The target is a CheW-like domain-containing protein from Roseobacteraceae.

Target sequence: MSKKTYADLIPRLNSVVAFEMGGEQMALPTDVLREVLELPALTPVPCAGDFSAGLINIRGVVLPVADWRPLFRMEQKPADRETRILIIETTVNEKAMTVGVIAEKVHAIAEIDPETLRPVPAVGTRWPEGTLLAMARWNDNFVAIPDVVQIFENQIAAEPQLATVD

Starting minibinder sequence: GKYKVTIFRIRGKNGNFEYVLVIQDEDDDSEELNLIDLDEKDPEDRRLYRRLVRKYKRLGATISFYSI

A model of the two together, with the target as the first chain:
Amino acid sequence: MSKKTYADLIPRLNSVVAFEMGGEQMALPTDVLREVLELPALTPVPCAGDFSAGLINIRGVVLPVADWRPLFRMEQKPADRETRILIIETTVNEKAMTVGVIAEKVHAIAEIDPETLRPVPAVGTRWPEGTLLAMARWNDNFVAIPDVVQIFENQIAAEPQLATVD
Amino acid sequence: GKYKVTIFRIRGKNGNFEYVLVIQDEDDDSEELNLIDLDEKDPEDRRLYRRLVRKYKRLGATISFYSI
Repeated sequence: MSKKTYADLIPRLNSVVAFEMGGEQMALPTDVLREVLELPALTPVPCAGDFSAGLINIRGVVLPVADWRPLFRMEQKPADRETRILIIETTVNEKAMTVGVIAEKVHAIAEIDPETLRPVPAVGTRWPEGTLLAMARWNDNFVAIPDVVQIFENQIAAEPQLATVD
Repeated sequence: GKYKVTIFRIRGKNGNFEYVLVIQDEDDDSEELNLIDLDEKDPEDRRLYRRLVRKYKRLGATISFYSI
């Protein structure tokens, strides 16, 4: 991760949501976070791959929910009372996207000290290439900062084969 | 009632993409979702997809599409 990428991230570190996934501490800037939900009933999509956790209906708005744990080679532990969905709003491929992401536990809204930012090691890392923006420290632990846009871009990859409108 | 159709293009278990159509009657306050899950590469599913999109466009539905 270059210093140019850190420059874009630094102002966003004054407010992050700290959460847990697969035993790892993670953080996302709250500028992409719309809300945090207790786990609602998910509608499964039986033919979907393991990146999809299903669909949710929030006051008539249907949203997809992603499970990043298979991407990170983490066990998909069953949901419990600590499970949350992070509703994320961002832009992917120049289109607005609203999507839920499963968190095993949400700790806090916090600030990350930019002086603790470190690039993801190129060798000996558990993290797949292109999935993190950086590592940092929070609450005396390492915290992974996922690259939300890149994660979803990688899943979308191919152009649609069928006309969607018109 | 008026309809809302939300379409999700989702990577399937077999590596092929699926088109998942969620059709909601805006006058129905049920929270249960009814899905139509169509394989992008299956010829019958592609024909059904086109027929459904055409149908709901004629009915004046709001149609949204998301790749995830």

All structures and binding changes described here are computational predictions, not experimental observations.

What happens with R9Y, in the binder's first strand?

Result: Predicted affinity falls, so the starting sequence remains the working design. R9 hydrogen-bonds to the backbone of target A158 and rests against P160. Tyrosine touches target E159 and P160 but makes no such bond. The added packing, which includes binder F17 against target A158, apparently does not replace what arginine provides.

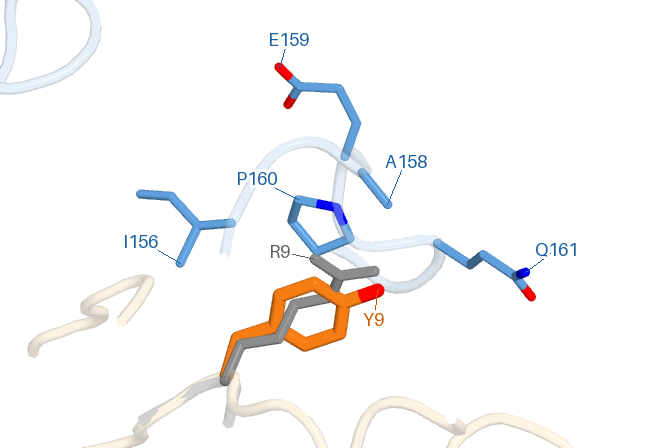
Binder R9Y near target A158, E159 and P160, with the old side chain in gray, the new one in orange and target residues in blue. Dashes in these pictures mark polar contacts in a single prediction; some don't hold up in repeat predictions, and the text doesn't count them.

How does Y19W, in the second strand, affect the binder?

Result: It is predicted to impair binding and is not kept. Tryptophan still touches target L162, but it lacks tyrosine's hydroxyl and loses the hydrogen bonds to the Q161 and L162 backbone. Binder E40 and R46 also lose their bonds to target Q161. These losses may outweigh the contacts gained with target E159 and V165.

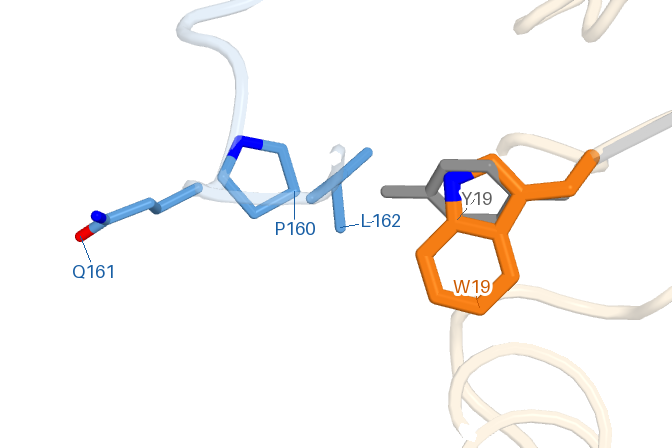
Binder Y19W beside target P160, Q161 and L162.

What does I68V do at the binder's C-terminus?

Result: Predicted affinity rises, and this candidate becomes the working design. Isoleucine lies against target P64, while valine touches both P64 and F152. The smaller branched side chain may settle more closely into this hydrophobic patch.

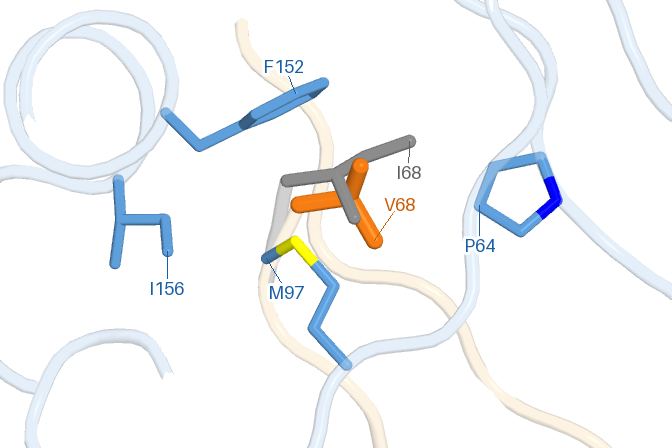
Binder I68V near target P64, M97, F152 and I156.

What follows from pairing I10M in the first strand with E18L in the second?

Result: The pair is predicted to improve binding and joins I68V in the working design. I10 only grazes target A48 and S52, whereas the more flexible methionine reaches V45. Leucine keeps glutamate's contact with target C47 and adds A48. Binder R9 and D37 gain hydrogen bonds to the backbone of target E159 and C47, respectively, and binder I63 meets target V165. Removing a charge from a largely nonpolar patch plausibly helps, though this candidate cannot separate the two substitutions.

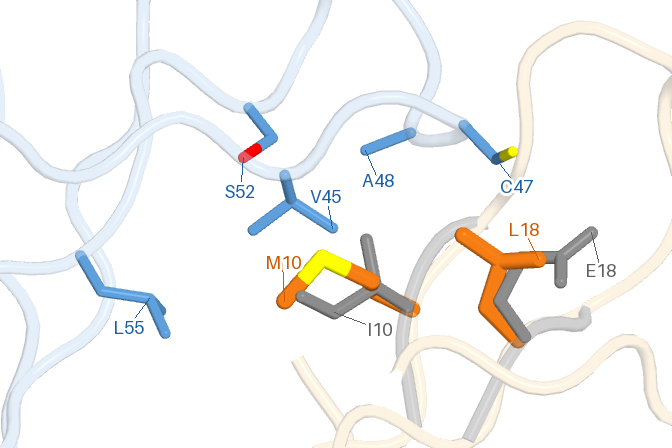
Binder I10M and E18L near target V45, C47, A48 and S52.

How does the binder respond to K13R, in the loop after its first strand?

Result: Predicted affinity is about the same, and K13 stays. Both basic residues hydrogen-bond to the backbone of target P46, lie against C47 and pair with it backbone to backbone. A new contact between binder K57 and target D166 brings no evident benefit.

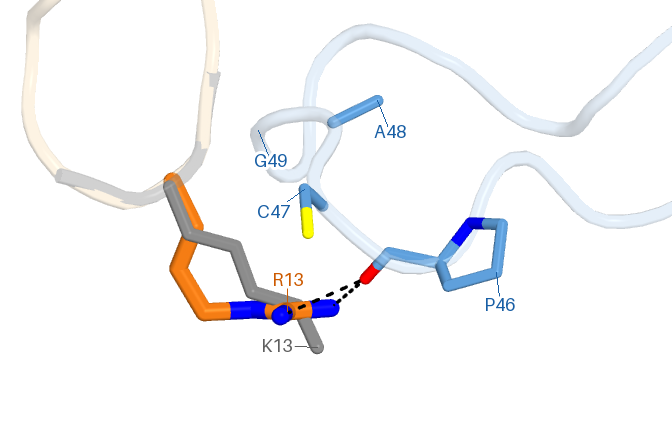
Binder K13R alongside target P46, C47, A48 and G49.

What is the effect of Q24G in the second strand together with L35A in the third?

Result: Predicted affinity is lower, and neither is kept. Glycine loses glutamine's hydrogen bond to the backbone of target G60. Alanine gives up leucine's contact with target V45 and only brushes L55, while binder M10 also leaves target V45. Either shortened side chain could be responsible, and glycine may also loosen the strand.

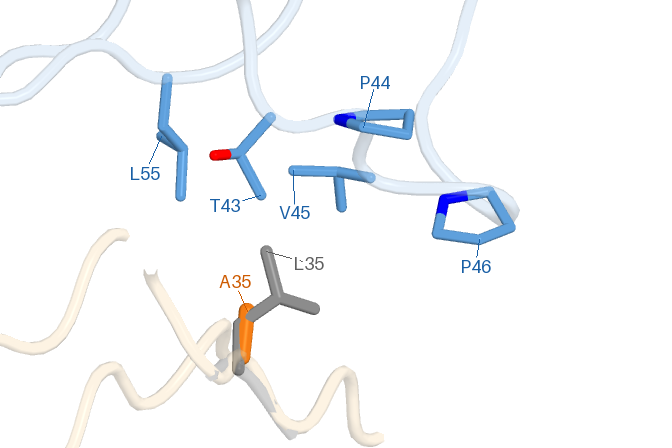
Binder L35A near target T43, V45 and L55.

How does a candidate with the strand substitutions R9S and L18M fare?

Result: It is predicted to impair binding and is set aside. Serine loses arginine's hydrogen bonds to the backbone of target A158 and E159, along with the P160 contact. M18 retains target C47 and A48 and adds V45, but binder M10 and D37 lose their hold on that same loop. The missing arginine is a reasonable suspect, since R9Y also lowers predicted affinity, although L18M may contribute.

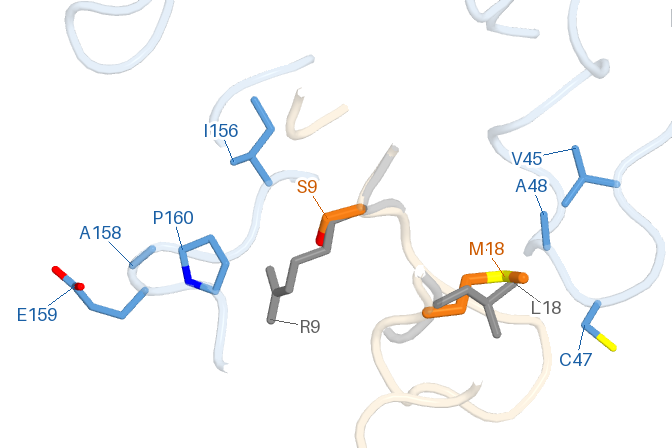
Binder L18M and R9S with target V45, C47, A48 and A158 to P160.

What happens when G12Y in the first strand accompanies L33Q in a loop?

Result: Predicted affinity falls sharply, leaving the working design unchanged. L33 nestles among target T43, L55, N57 and V62, whereas glutamine offers only a hydrogen bond to T43. Tyrosine presses against target C47, which glycine hardly touches, and binder V20 and D37 lose their contacts with target V45 and C47. Lost hydrophobic packing at binder position 33, crowding at position 12, or both could explain the drop.

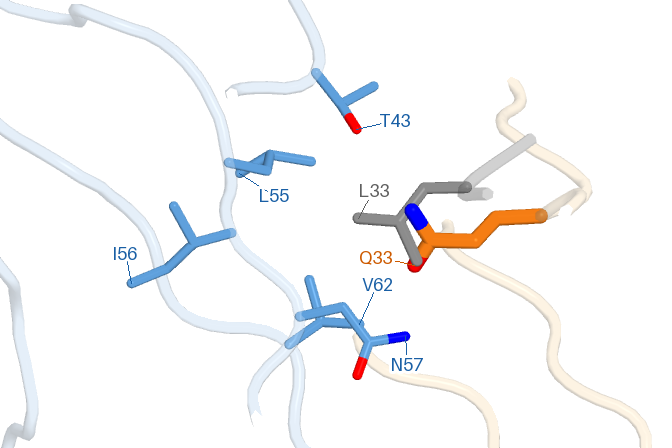
Binder L33Q among target T43, L55, N57 and V62.

What does S67Q do in the binder's fourth strand?

Result: Predicted affinity hardly moves, so serine stays. Glutamine preserves the contact with target I156 and extends to P160, suggesting that extra reach alone is worth little here.

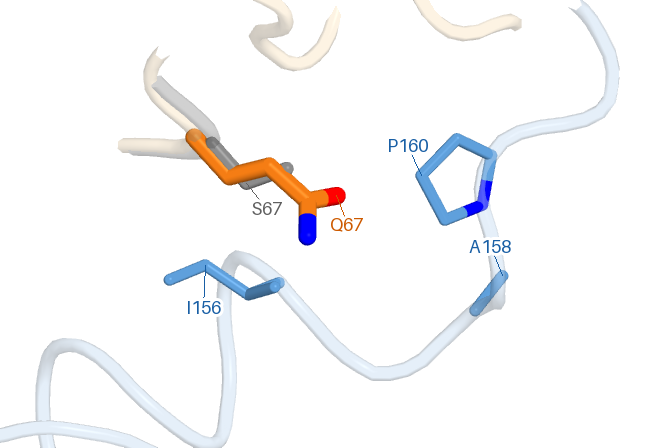
Binder S67Q near target I156, A158 and P160.

How do R9A and R11Q, both in the first strand, affect the design?

Result: Together they are predicted to impair binding, and both arginines stay. Alanine still touches target P160 but cannot reproduce the hydrogen bonds to A158 and E159. Q11 keeps the main-chain pairing with target G49 yet loses the bond to the Q155 backbone. Binder M10, R46 and S67 shed contacts too. Arginine's length and hydrogen-bond donors probably suit these backbone carbonyls, though the cost cannot be divided between the substitutions.

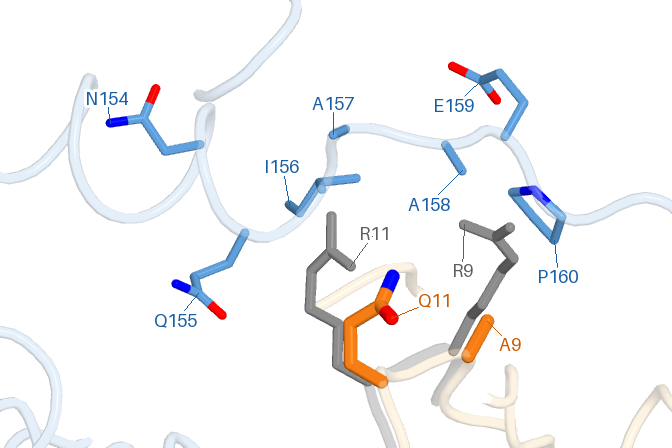
Binder R11Q and R9A along the target stretch from N154 to P160.

What comes of combining V22M in the second strand with R46L in the helix?

Result: Predicted affinity is much lower, and the candidate is dropped. Methionine adds target L55 to valine's contact with V62. Leucine loses arginine's hydrogen bond to target Q161 and its contact with L162, while binder R9 and Y19 lose bonds to the nearby target backbone. The cause may be this disrupted network, excess bulk at binder position 22, or both.

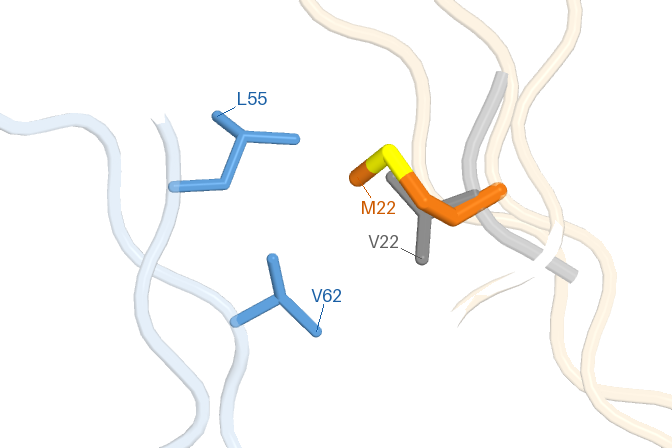
Binder V22M beside target L55 and V62.

How does the loop substitution L33V fare alongside F65A in the fourth strand?

Result: Predicted affinity is essentially unchanged, and neither is adopted. Like leucine, valine touches target T43, L55, N57 and V62, and binder L35 now reaches target L55 as well. Alanine loses phenylalanine's contacts with target P160 and T164. A smaller hydrophobic residue thus seems adequate at binder position 33, and the ring at 65 dispensable, unless opposing effects cancel.

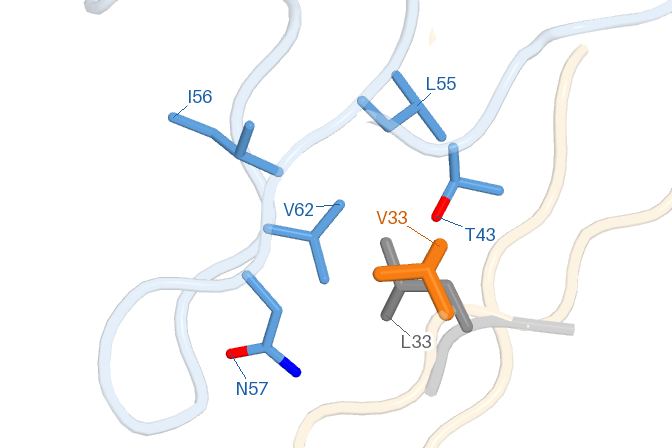
Binder L33V among target T43, L55, N57 and V62.

What is the outcome of G12S in the first strand plus V22W in the second?

Result: The pair is predicted to impair binding severely and is discarded. Serine, like glycine, only skims target C47, A48 and G49. Tryptophan spreads beyond target V62 to T43 and L55, but binder L33 loses target N57 and V62, and binder Q24 loses its bond to target G60. This suggests that the large ring displaces its neighbors. A need for glycine at binder position 12 is also possible, as both candidates that replace it fare very poorly.

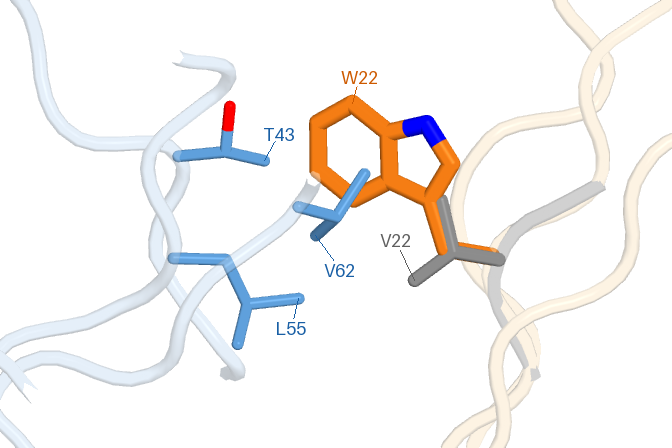
Binder V22W next to target T43, L55 and V62.

What does Y66H change in the fourth strand?

Result: Predicted affinity stays level, and tyrosine is retained. Neither side chain makes a lasting contact with the target, which probably explains the indifference.

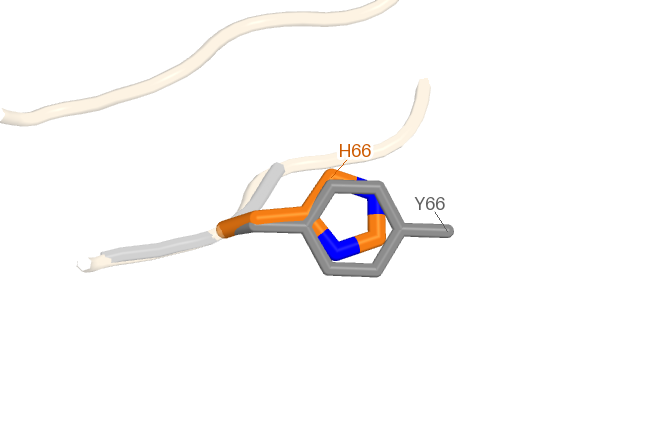
Binder Y66H, with no target residue close enough to be drawn.

How does the second strand respond to L18E with Y19W?

Result: Predicted affinity falls, so the working design stands. Glutamate still touches target C47 but exchanges packing against A48 for a hydrogen bond to its backbone. Tryptophan loses tyrosine's hold on target Q161 and L162, and binder R9 loses its bonds to target A158 and E159. Since Y19W is also unfavorable alone, the share due to glutamate is uncertain.

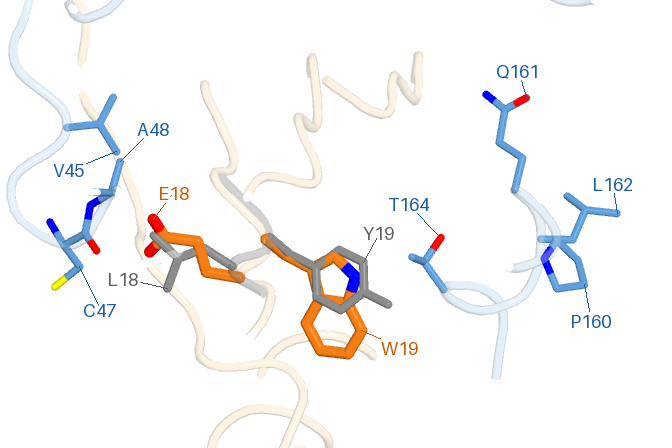
Binder L18E and Y19W with target C47, A48, Q161 and L162.

What happens with K13Q in the loop and L18K in the adjoining strand?

Result: This candidate has lower predicted affinity and is not carried forward. Glutamine keeps the contacts with target C47 and trades a hydrogen bond to the P46 backbone for one to A48, which it also touches. K18 loses leucine's packing and scarcely meets target C47, to which binder D37 no longer bonds. A charged residue may suit binder position 18 poorly, but K13Q could also matter.

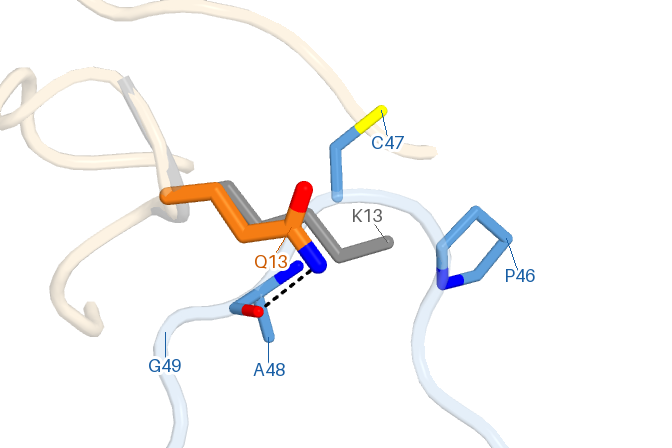
Binder K13Q alongside target P46, C47 and A48.

What is the effect of F65I, in the fourth strand?

Result: There is little change in predicted affinity, and F65 stays. Isoleucine keeps target T164 but loses P160, and binder I63 parts from target V165. As with the candidate containing F65A, these contacts appear to contribute little.

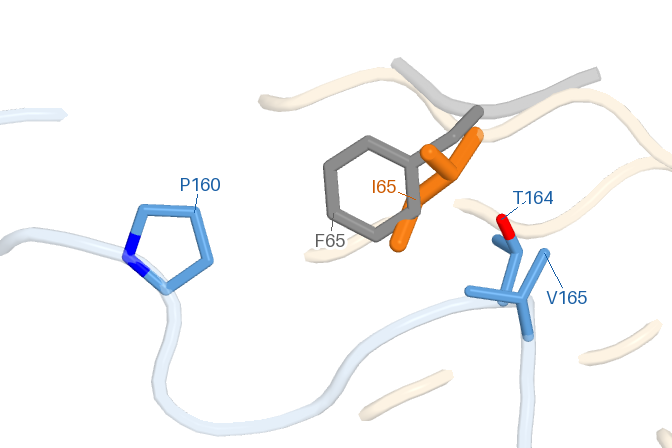
Binder F65I near target P160, T164 and V165.

How does E31K, a charge reversal in a binder loop, fare?

Result: Predicted affinity holds steady, and the substitution is not adopted. E31 hydrogen-bonds through its backbone to target N57, which lysine only brushes. Binder M10 also loses target V45, so neither contact seems essential.

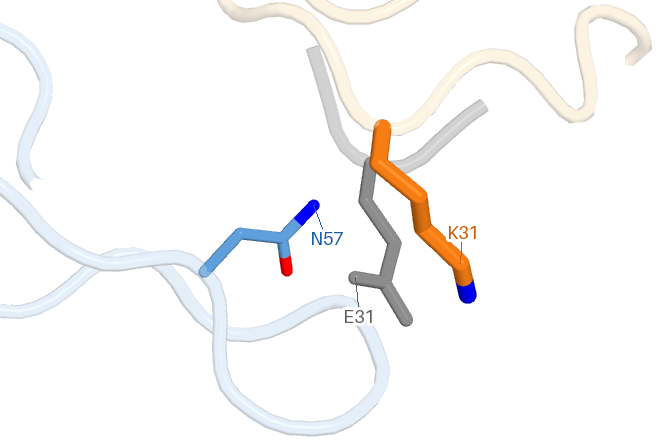
Binder E31K beside target N57.

What follows when Y19W in the second strand is paired with R46H in the helix?

Result: Predicted affinity is about the same, and the working design is retained. Tryptophan loses the bonds to target Q161 and L162 and only grazes the latter, while histidine gives up arginine's contacts with both. Binder R9 and E40 also lose hydrogen bonds to the target backbone. The contacts do not explain this outcome, which cautions against blaming the earlier declines on those bonds alone.

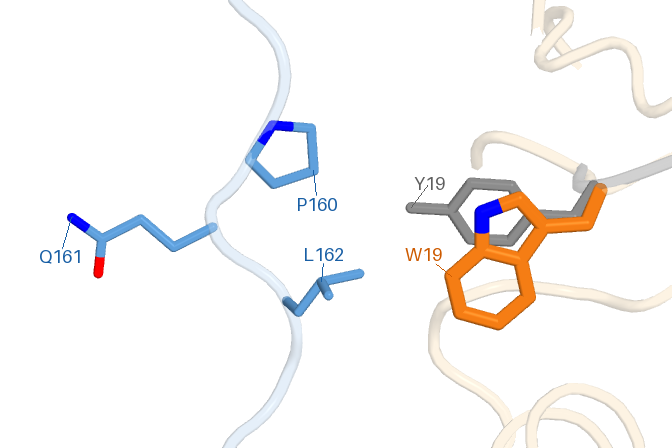
Binder Y19W near target P160, Q161 and L162.

The best design overall carries I10M, E18L and I68V. Its predicted affinity is much higher than that of the starting sequence, and its interface is modelled with confidence.

Final minibinder sequence: GKYKVTIFRMRGKNGNFLYVLVIQDEDDDSEELNLIDLDEKDPEDRRLYRRLVRKYKRLGATISFYSV

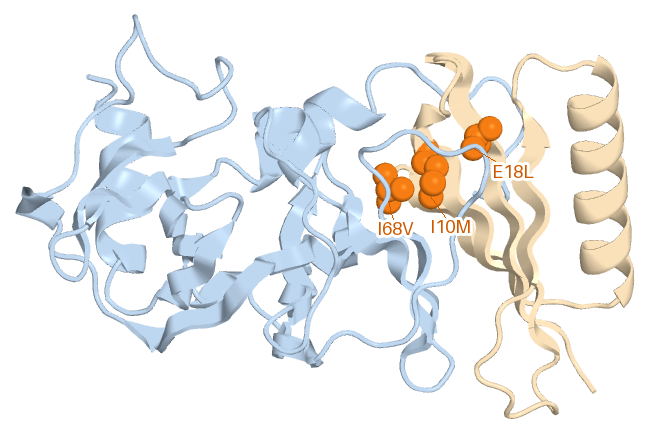
The whole final complex, with the target in pale blue, the binder in pale orange and the side chains that differ from the start as orange spheres.

Against this target, the predictions favor moderately sized hydrophobic side chains on the nonpolar patches. Binder M10 and L18, introduced together, cover target V45, C47 and A48, and valine is preferred to isoleucine at binder position 68, beside target P64. Binder F8, V22 and L33 cover the surface around target L55 and V62. F8 is untested, and valine appears acceptable in place of L33.

The predictions also favor long polar side chains that reach the target's backbone: binder R9 to target A158 and E159, R11 to target Q155, Y19 to target Q161 and L162, and Q24 to target G60. Single substitutions support R9 and Y19, although Y19W is tolerated alongside R46H, while the evidence for R11 and Q24 comes only from pairs. Lysine or arginine serves at binder position 13, and positions 31, 65, 66 and 67 tolerate the changes tried.

The changes to avoid in the binder, as far as paired substitutions can show, are a bulky residue at 22, replacement of glycine at 12, a charge at 18, a polar residue at 33 and a shortened side chain at 35. Predicted binding is best where close hydrophobic packing leaves the neighboring hydrogen bonds in place.